The target was an antirestriction protein from bacteria.

Target sequence: MERGLSGLNPVASLESTSMSTSVIAPQSATIVPEASRPEFLPTLFGRSLLIVAENAVYSLMERLSPLDYGGGFWTFYEHEGKPLFLAPQSKSRFRITGEITGFQGEVPAEAAGIIATLFAFSHLSFQYQSEHLSEGYGRLYAYSADHPEAVEIFQAID

Starting minibinder sequence: SKIDQLKMLMIFLLMHFGDESKDEETRKLAEKLKEKYHKLKSGENFSEEFFEEIYEIIKKLLKKQ

This is the structural model for those sequences.
Amino acid sequence: MERGLSGLNPVASLESTSMSTSVIAPQSATIVPEASRPEFLPTLFGRSLLIVAENAVYSLMERLSPLDYGGGFWTFYEHEGKPLFLAPQSKSRFRITGEITGFQGEVPAEAAGIIATLFAFSHLSFQYQSEHLSEGYGRLYAYSADHPEAVEIFQAID
Amino acid sequence: SKIDQLKMLMIFLLMHFGDESKDEETRKLAEKLKEKYHKLKSGENFSEEFFEEIYEIIKKLLKKQ
């Protein structure tokens, strides 16, 4: 709370006390370390619904991007130390064929994964009355609002 | 919002039961759900009865999975 002192109060030389860490702190999700991959899906979806949720995400991706998605590995993303979403790894961009929403567009793999994960959370949280999946939906929805592809993501799910 | 989440659930079911449904009851339910989705997407104010109708259709479609 240093303000208004005439003289050379610590300015740039005290960057660690002004705005440095909060502005630089990671705002975007990061790729989960290899060592953490085995527990990613159980933590993201909960063990009781793990198989159902994993299959739902893959099936959703097949429906959302039939022109570009043909299976393959997925990248796992965490944010603030918690699993957040997964995204297809086979291509860098995917054409989204949104016959219901009317959205037609090519998005980065990260955005495609966010869209598929949001649909899985939404459907399964209702079908199984899962507070855990509902909380996952809320976290990912809020994260998506600050994503560089937010406009496309929200068009694809609206 | 809860309306946004409801729309996503409707979209999911419509993707799942779209043109490929062979059961006529399922196809009619999906058509009704699609009509309500487009009305909901228009952003108008809707009665509680409108939402009750949507949830009844959703429950029936989920039983058909």

All structures and effects on binding described here were computed, not measured.

The first mutant, I11V, underperformed the starting design in predicted binding. On the binder's first helix, Ile11 had rested against the target's Ile100, Thr101, Phe119 and Asp158. Valine, shorter by one carbon, kept the other contacts but no longer reached Asp158, which suggested that the full length of isoleucine was needed to fill this site. The starting design remained the incumbent, the best so far and the parent of the next mutant.

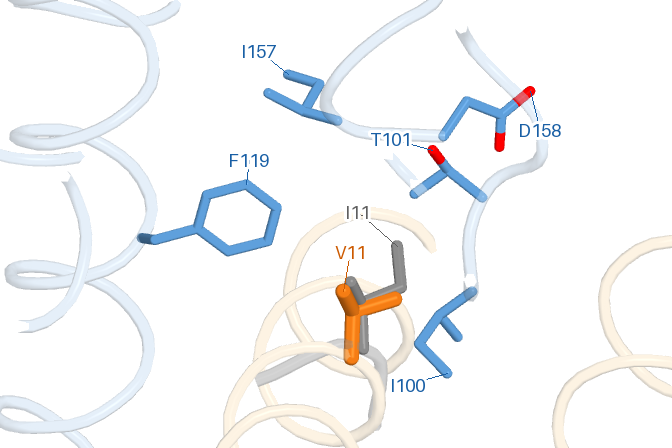
I11V beside target Ile100, Thr101, Phe119 and Asp158, with the old side chain in gray, the new one in orange and target residues in blue. In every panel, a dashed line is a polar contact in that particular model; only those that persist from model to model count as bonds in the text.

The outcome of M8Y was a large loss of predicted binding. Met8, also on the first helix, had occupied a hydrophobic pocket formed by target Leu118, Phe119, Tyr137 and Ile157. The mutant could not be placed reliably on the target, so its contacts were unknown. A rigid ring was probably too bulky for a space that accepted slender, flexible methionine, and the replacement was discarded.

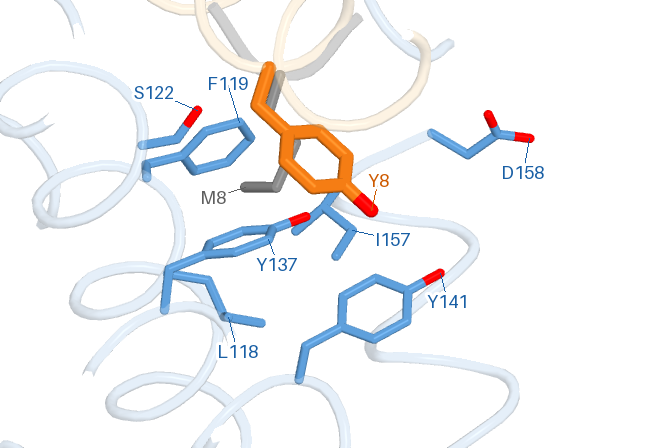
M8Y among target Leu118, Phe119, Tyr137 and Ile157.

With F12T in place, the binder appeared to fall below the incumbent in modelled affinity. Phe12, on the first helix, had lain against target Leu60 and His123. Threonine gave up Leu60, touched His123 and Phe126, and hydrogen-bonded to Ser122. The binder shifted, gaining some contacts while its Gln5 lost hydrogen bonds to target Ser122 and Ser125. The aromatic ring, which was retained, may have helped to seat the whole helix.

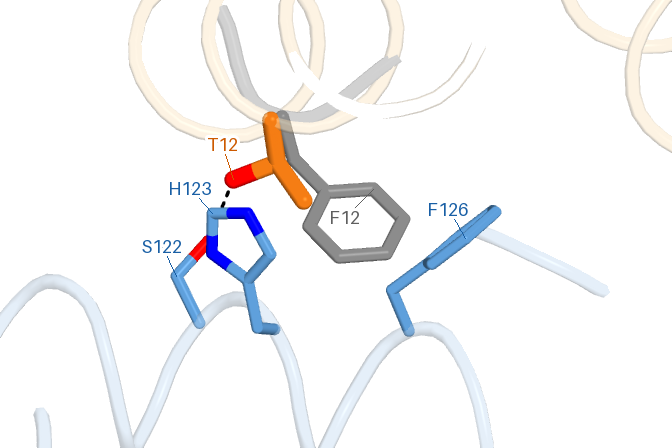
F12T near target Ser122, His123 and Phe126, with the old binder superimposed on the new pose.

In the mutant combining L14Q, L62P and Q65F, the predicted hold on the target was about the same. Binder position 14 still touched target Ile100. Proline, a poor helix former, removed the contacts that Leu62 had made from the third helix to target Phe126 and Gln127, whereas the terminal Phe65 found target Asn55, Ala56 and Ser59. Gains and losses may have cancelled, and none of the replacements was kept.

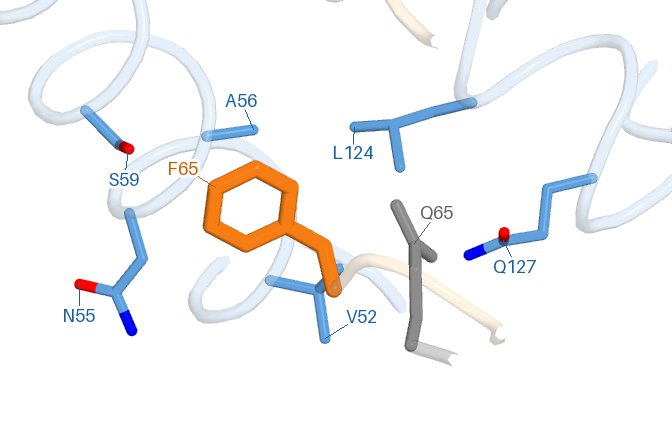
Q65F near target Asn55, Ala56 and Ser59, with the old binder superimposed on the new pose.

The replacement S1N matched the incumbent in computed binding. At the binder's amino terminus, serine and asparagine alike only grazed target Tyr141, so the exchange of small polar residues had little to act on. Serine stayed.

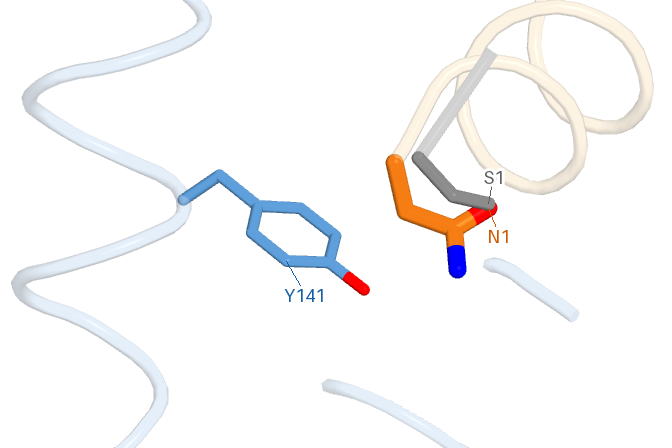
S1N beside target Tyr141.

The outcome of K7R was no real change in predicted binding. Lys7, on the binder's first helix, had formed a salt bridge with target Asp158, and arginine preserved it while lying more closely against that residue. Either positive side chain seemed adequate, and lysine was retained.

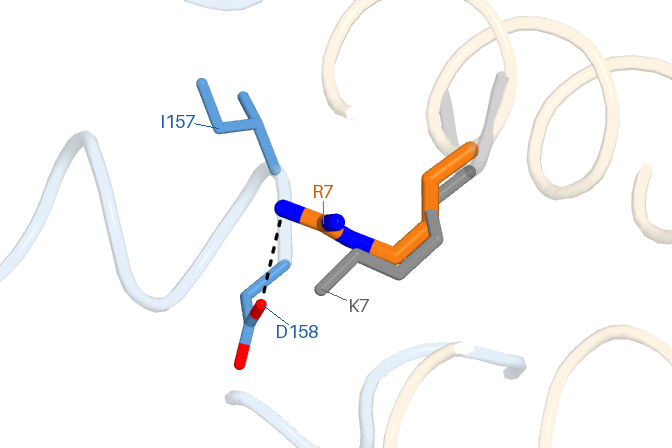
K7R beside target Ile157 and Asp158.

With D4M, Q5R and F12Y in its first helix, the binder was predicted to outbind the incumbent. Asp4 had hydrogen-bonded to target Tyr141, but had also held a negative charge near target Asp158. Methionine gave up the bond, removed the like charge and spread over Tyr141, Ile157 and Asp158. Binder Arg5 kept the backbone hydrogen bond to target Ser122 and the contact with Tyr137, and bonded to Ser134 in place of Ser125. Binder Tyr12 preserved the ring's contacts with target Leu60 and His123 and added a hydrogen bond to the histidine. Each change was plausibly useful, but their shares could not be separated. This mutant became the incumbent.

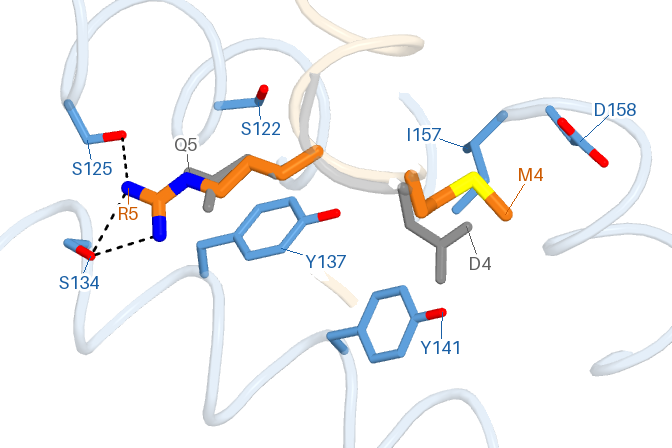
Q5R and D4M among target Ser122, Ser134, Tyr137, Tyr141, Ile157 and Asp158.

In the Y37E mutant, the modelled hold on the target was far weaker. From the second helix, Tyr37 had leaned on target Ile100 and Asp158 and hydrogen-bonded to the latter's backbone. Glutamate made no lasting contact. Loss of the ring and introduction of a negative charge near Asp158 probably both counted against it, and tyrosine was kept.

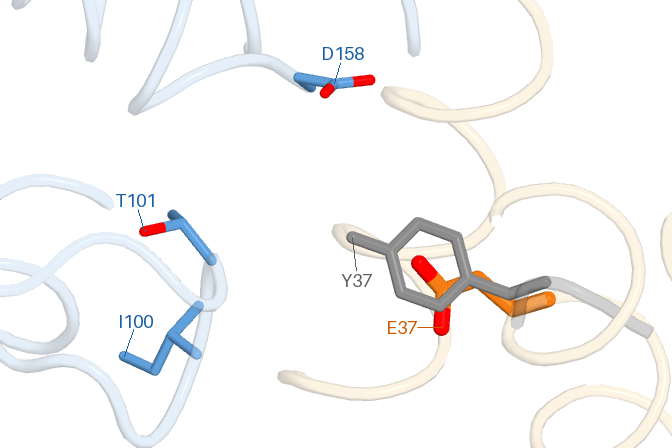
Y37E beside target Ile100, Thr101 and Asp158.

The set L14I, Y55L and L62H fell short of the incumbent in predicted binding. Binder position 14 still met target Ile100, although the neighboring Met15 lost target Phe119. On the third helix, Tyr55 and Leu62 had both touched target Phe126; now Leu55 had no stable partner and His62 reached only Gln127. Uncovering the Phe126 ring was a likely cost, though no replacement was tested alone. The set was dropped.

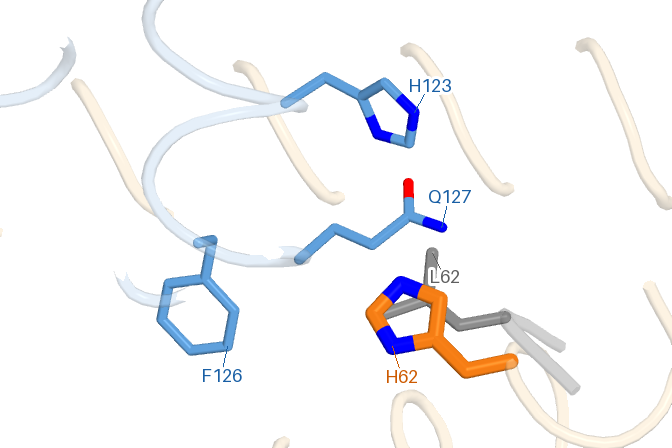
L62H beside target His123, Phe126 and Gln127.

The outcome of M8A, L62W and Q65L together was a loss of computed binding. In the pocket that binder Met8 had filled, alanine touched only target Phe119. Binder Trp62 kept target Phe126 and Gln127 and added a hydrogen bond to His123, which Leu65 merely brushed. The vacated pocket may have outweighed the new contacts, although hydrogen bonds from binder Met15 and Lys41 also disappeared. The incumbent stood.

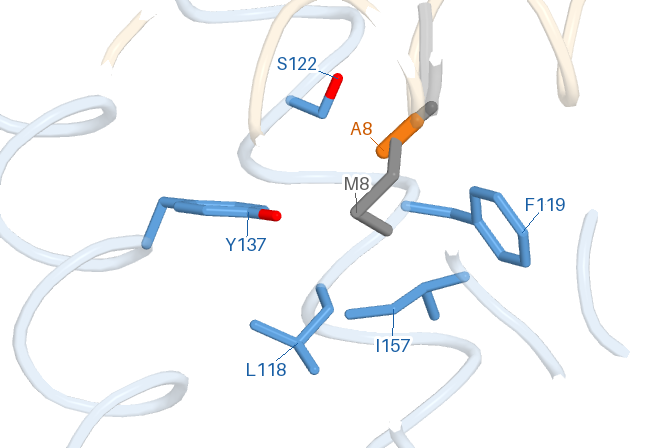
M8A among target Leu118, Phe119, Tyr137 and Ile157.

With M4Q, L9H and D19N in place, the binder appeared to match the incumbent in predicted affinity. Its Gln4 still lay on target Tyr141 and hydrogen-bonded to the backbone of Ile157. Its His9 retained leucine's contacts with target His123 and Phe126 and added a hydrogen bond to His123, while loop position 19 stayed disengaged. Polar residues seemed tolerable where they found partners, but none was carried forward.

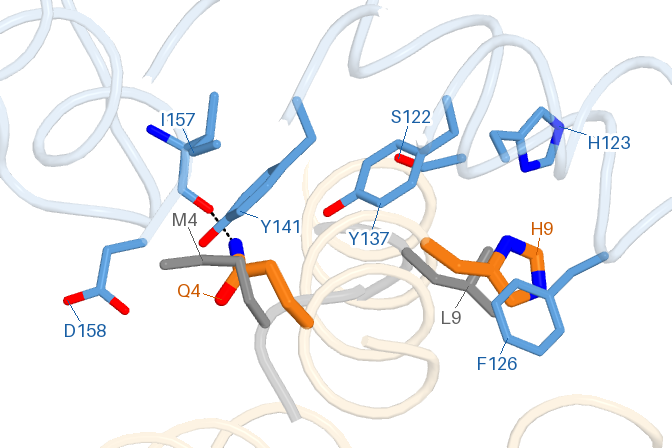
M4Q and L9H near target His123, Phe126, Tyr141 and Ile157.

In the mutant bearing M8S, L14P and Q65S, the computed hold on the target was essentially unchanged. Binder Ser8 lost target Leu118 but touched Phe119 and Tyr137, and hydrogen-bonded to Tyr137 and the backbone of Ile157, perhaps compensating for its small size. Binder Pro14 still met target Ile100, and Ser65 lost what had been only glancing contact. The contacts did not explain why a proline within the helix was tolerated. The incumbent was retained.

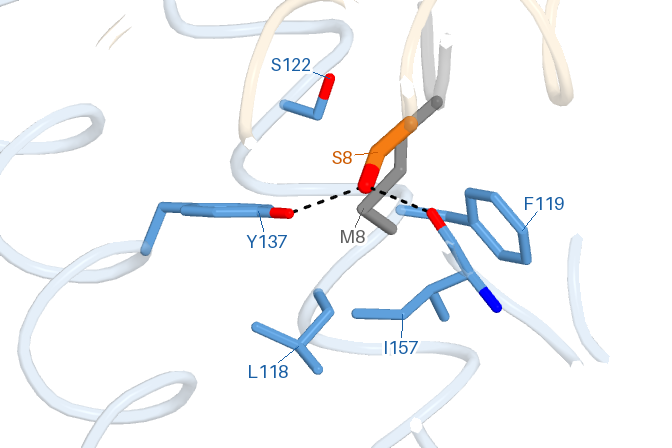
M8S among target Leu118, Phe119, Tyr137 and Ile157.

The replacement S1V stood level with the incumbent in predicted binding. Valine settled against target Tyr141, which serine had only skimmed, but a contact from a presumably mobile chain end seemed worth little. It was not adopted.

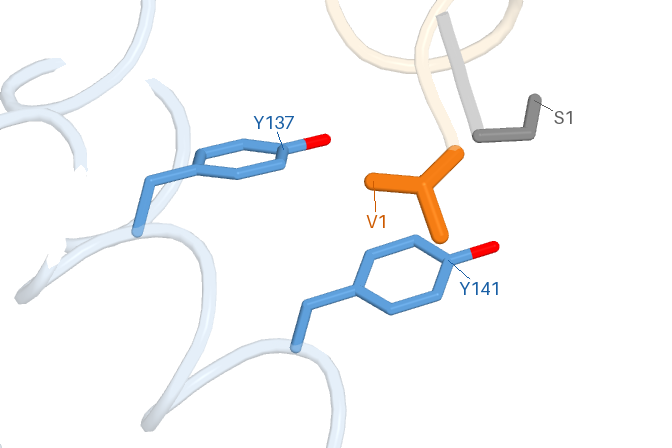
S1V beside target Tyr137 and Tyr141.

The outcome of L14M was no appreciable change in modelled binding. Methionine touched target Ile100, as had every residue tried at this first-helix position, suggesting a contact with little demand for a particular shape. Leucine stayed.

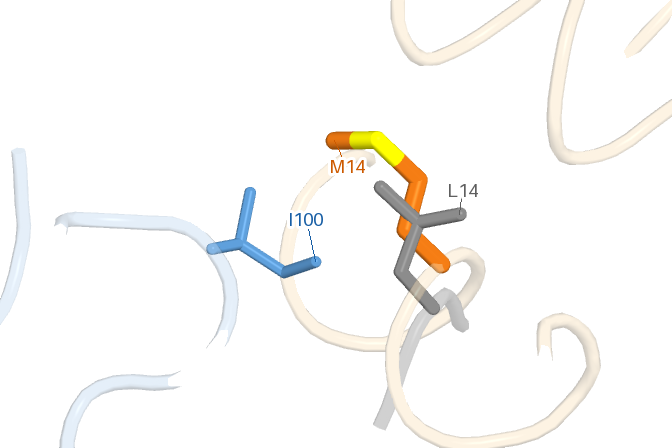
L14M beside target Ile100.

With L62F in place, the binder was expected to bind more tightly than the incumbent. Phenylalanine met the same target residues as leucine, Phe126 and Gln127, but its broad aromatic face probably fitted them better. The first helix also adjusted: binder Leu6 reached target Phe126 and binder Arg5 gained a backbone hydrogen bond to target Tyr137, while binder Met15 left target Phe119. Here the gain could be assigned to a single replacement, and the mutant became the incumbent.

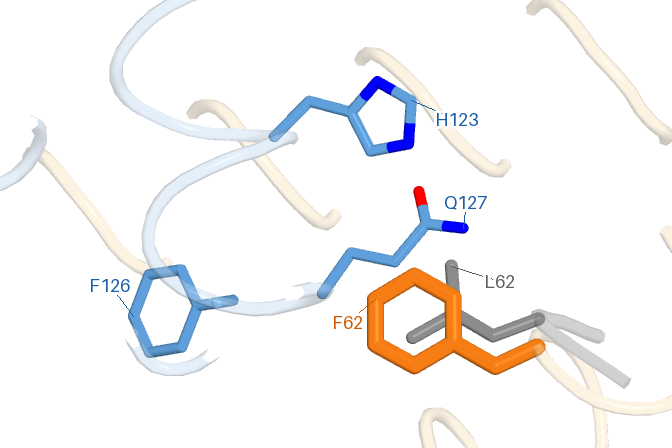
L62F beside target His123, Phe126 and Gln127.

In the mutant with M4A, M8A and L9G, the predicted hold on the target was about unchanged. All three first-helix side chains shrank. Ala4 kept target Tyr141 but lost Ile157 and Asp158, Ala8 touched only target Phe119, and Gly9 left target His123 and Phe126. Binder Ala4 gained a backbone hydrogen bond to target Tyr137, and binder Arg5 and Ile11 reached target Ser134 and Ile157, respectively. These gains did not fully explain why so much trimming was tolerated. The incumbent stayed.

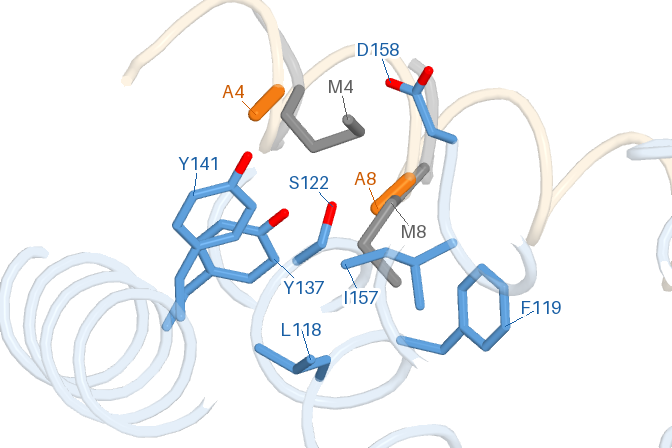
M8A and M4A among target Phe119, Tyr137, Tyr141, Ile157 and Asp158.

The set H16Y, G18Y and I58M underperformed the incumbent in computed binding. All three binder positions had made little or no contact. Near the end of the first helix, Tyr16 now lay against target Arg63 and Tyr18 grazed target Ile100, while Met58 on the third helix reached target Phe126. Binder Arg5, however, lost its hydrogen bonds to target Ser122 and Ser125 while gaining one to Ser134. Bulk at the margins may have disturbed the central fit, and the set was discarded.

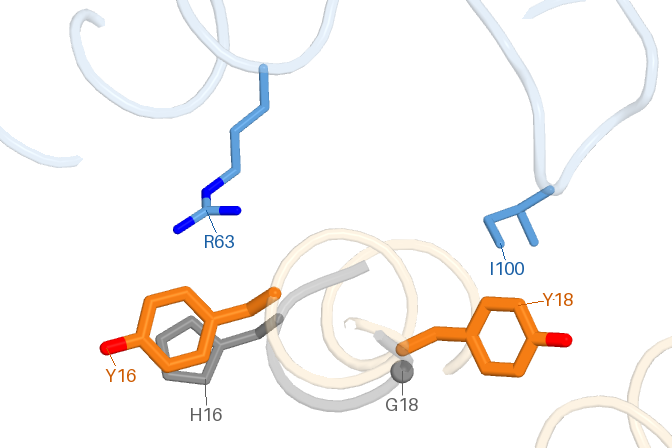
H16Y and G18Y near target Arg63 and Ile100.

The outcome of M8A, H16Y and I58M together was a large loss of predicted binding. Binder Ala8 again touched only target Phe119, and Tyr16, like the histidine before it, scarcely met target Arg63. Binder Met58 reached target Phe126, but binder Arg5 and Leu6 withdrew from that ring. An underfilled pocket may have been especially costly alongside this rearrangement, since M8A had been tolerated in other company. None of these replacements was kept.

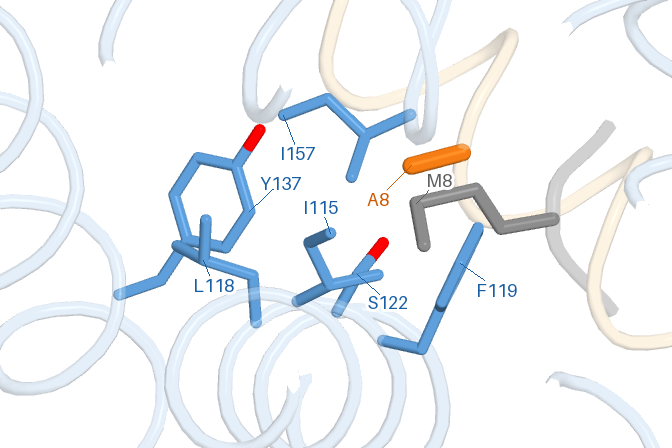
M8A among target Ile115, Leu118, Phe119, Tyr137 and Ile157.

The best design overall carried D4M, Q5R, F12Y and L62F. It was predicted to bind far better than the starting design, and its interface was modelled with confidence.

Final sequence: SKIMRLKMLMIYLLMHFGDESKDEETRKLAEKLKEKYHKLKSGENFSEEFFEEIYEIIKKLFKKQ

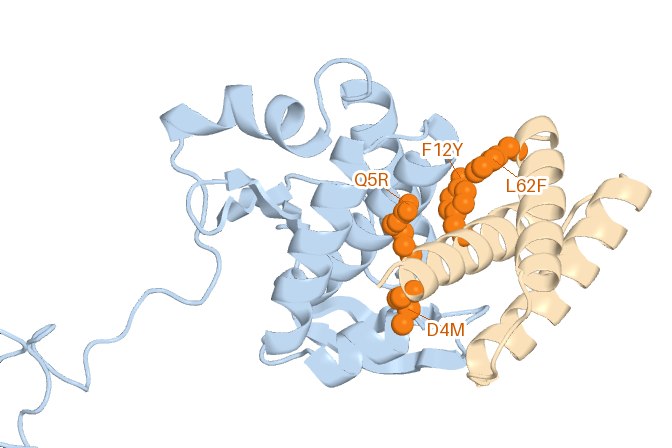
The whole final complex, with the target in pale blue, the binder in pale orange and the side chains that differ from the start as orange spheres.

The predictions favored a binder whose first helix carried most of the interface, with support from the other two. Along that helix they preferred isoleucine to valine at position 11, and an aromatic ring at position 12 against target Leu60 and His123. Methionine at position 8 suited the pocket around target Phe119; small residues there were tolerated in some combinations and accompanied losses in others. An uncharged residue at position 4, arginine at 5 and tyrosine at 12 were favored as a group. Target Asp158 was served by a positive side chain at binder position 7 and, through its backbone, by Tyr37 and Lys41 of the second helix. On the third helix, the favored design set aromatic rings at positions 55 and 62 against target Phe126. Binder positions 1 and 14 appeared permissive.

The predictions argued against tyrosine at binder position 8, glutamate in place of Tyr37, and probably acidic side chains near target Asp158 more generally. They also disfavored combinations that uncovered target Phe126 or enlarged the side chain at binder position 16 while placing methionine at 58, even when these brought new contacts.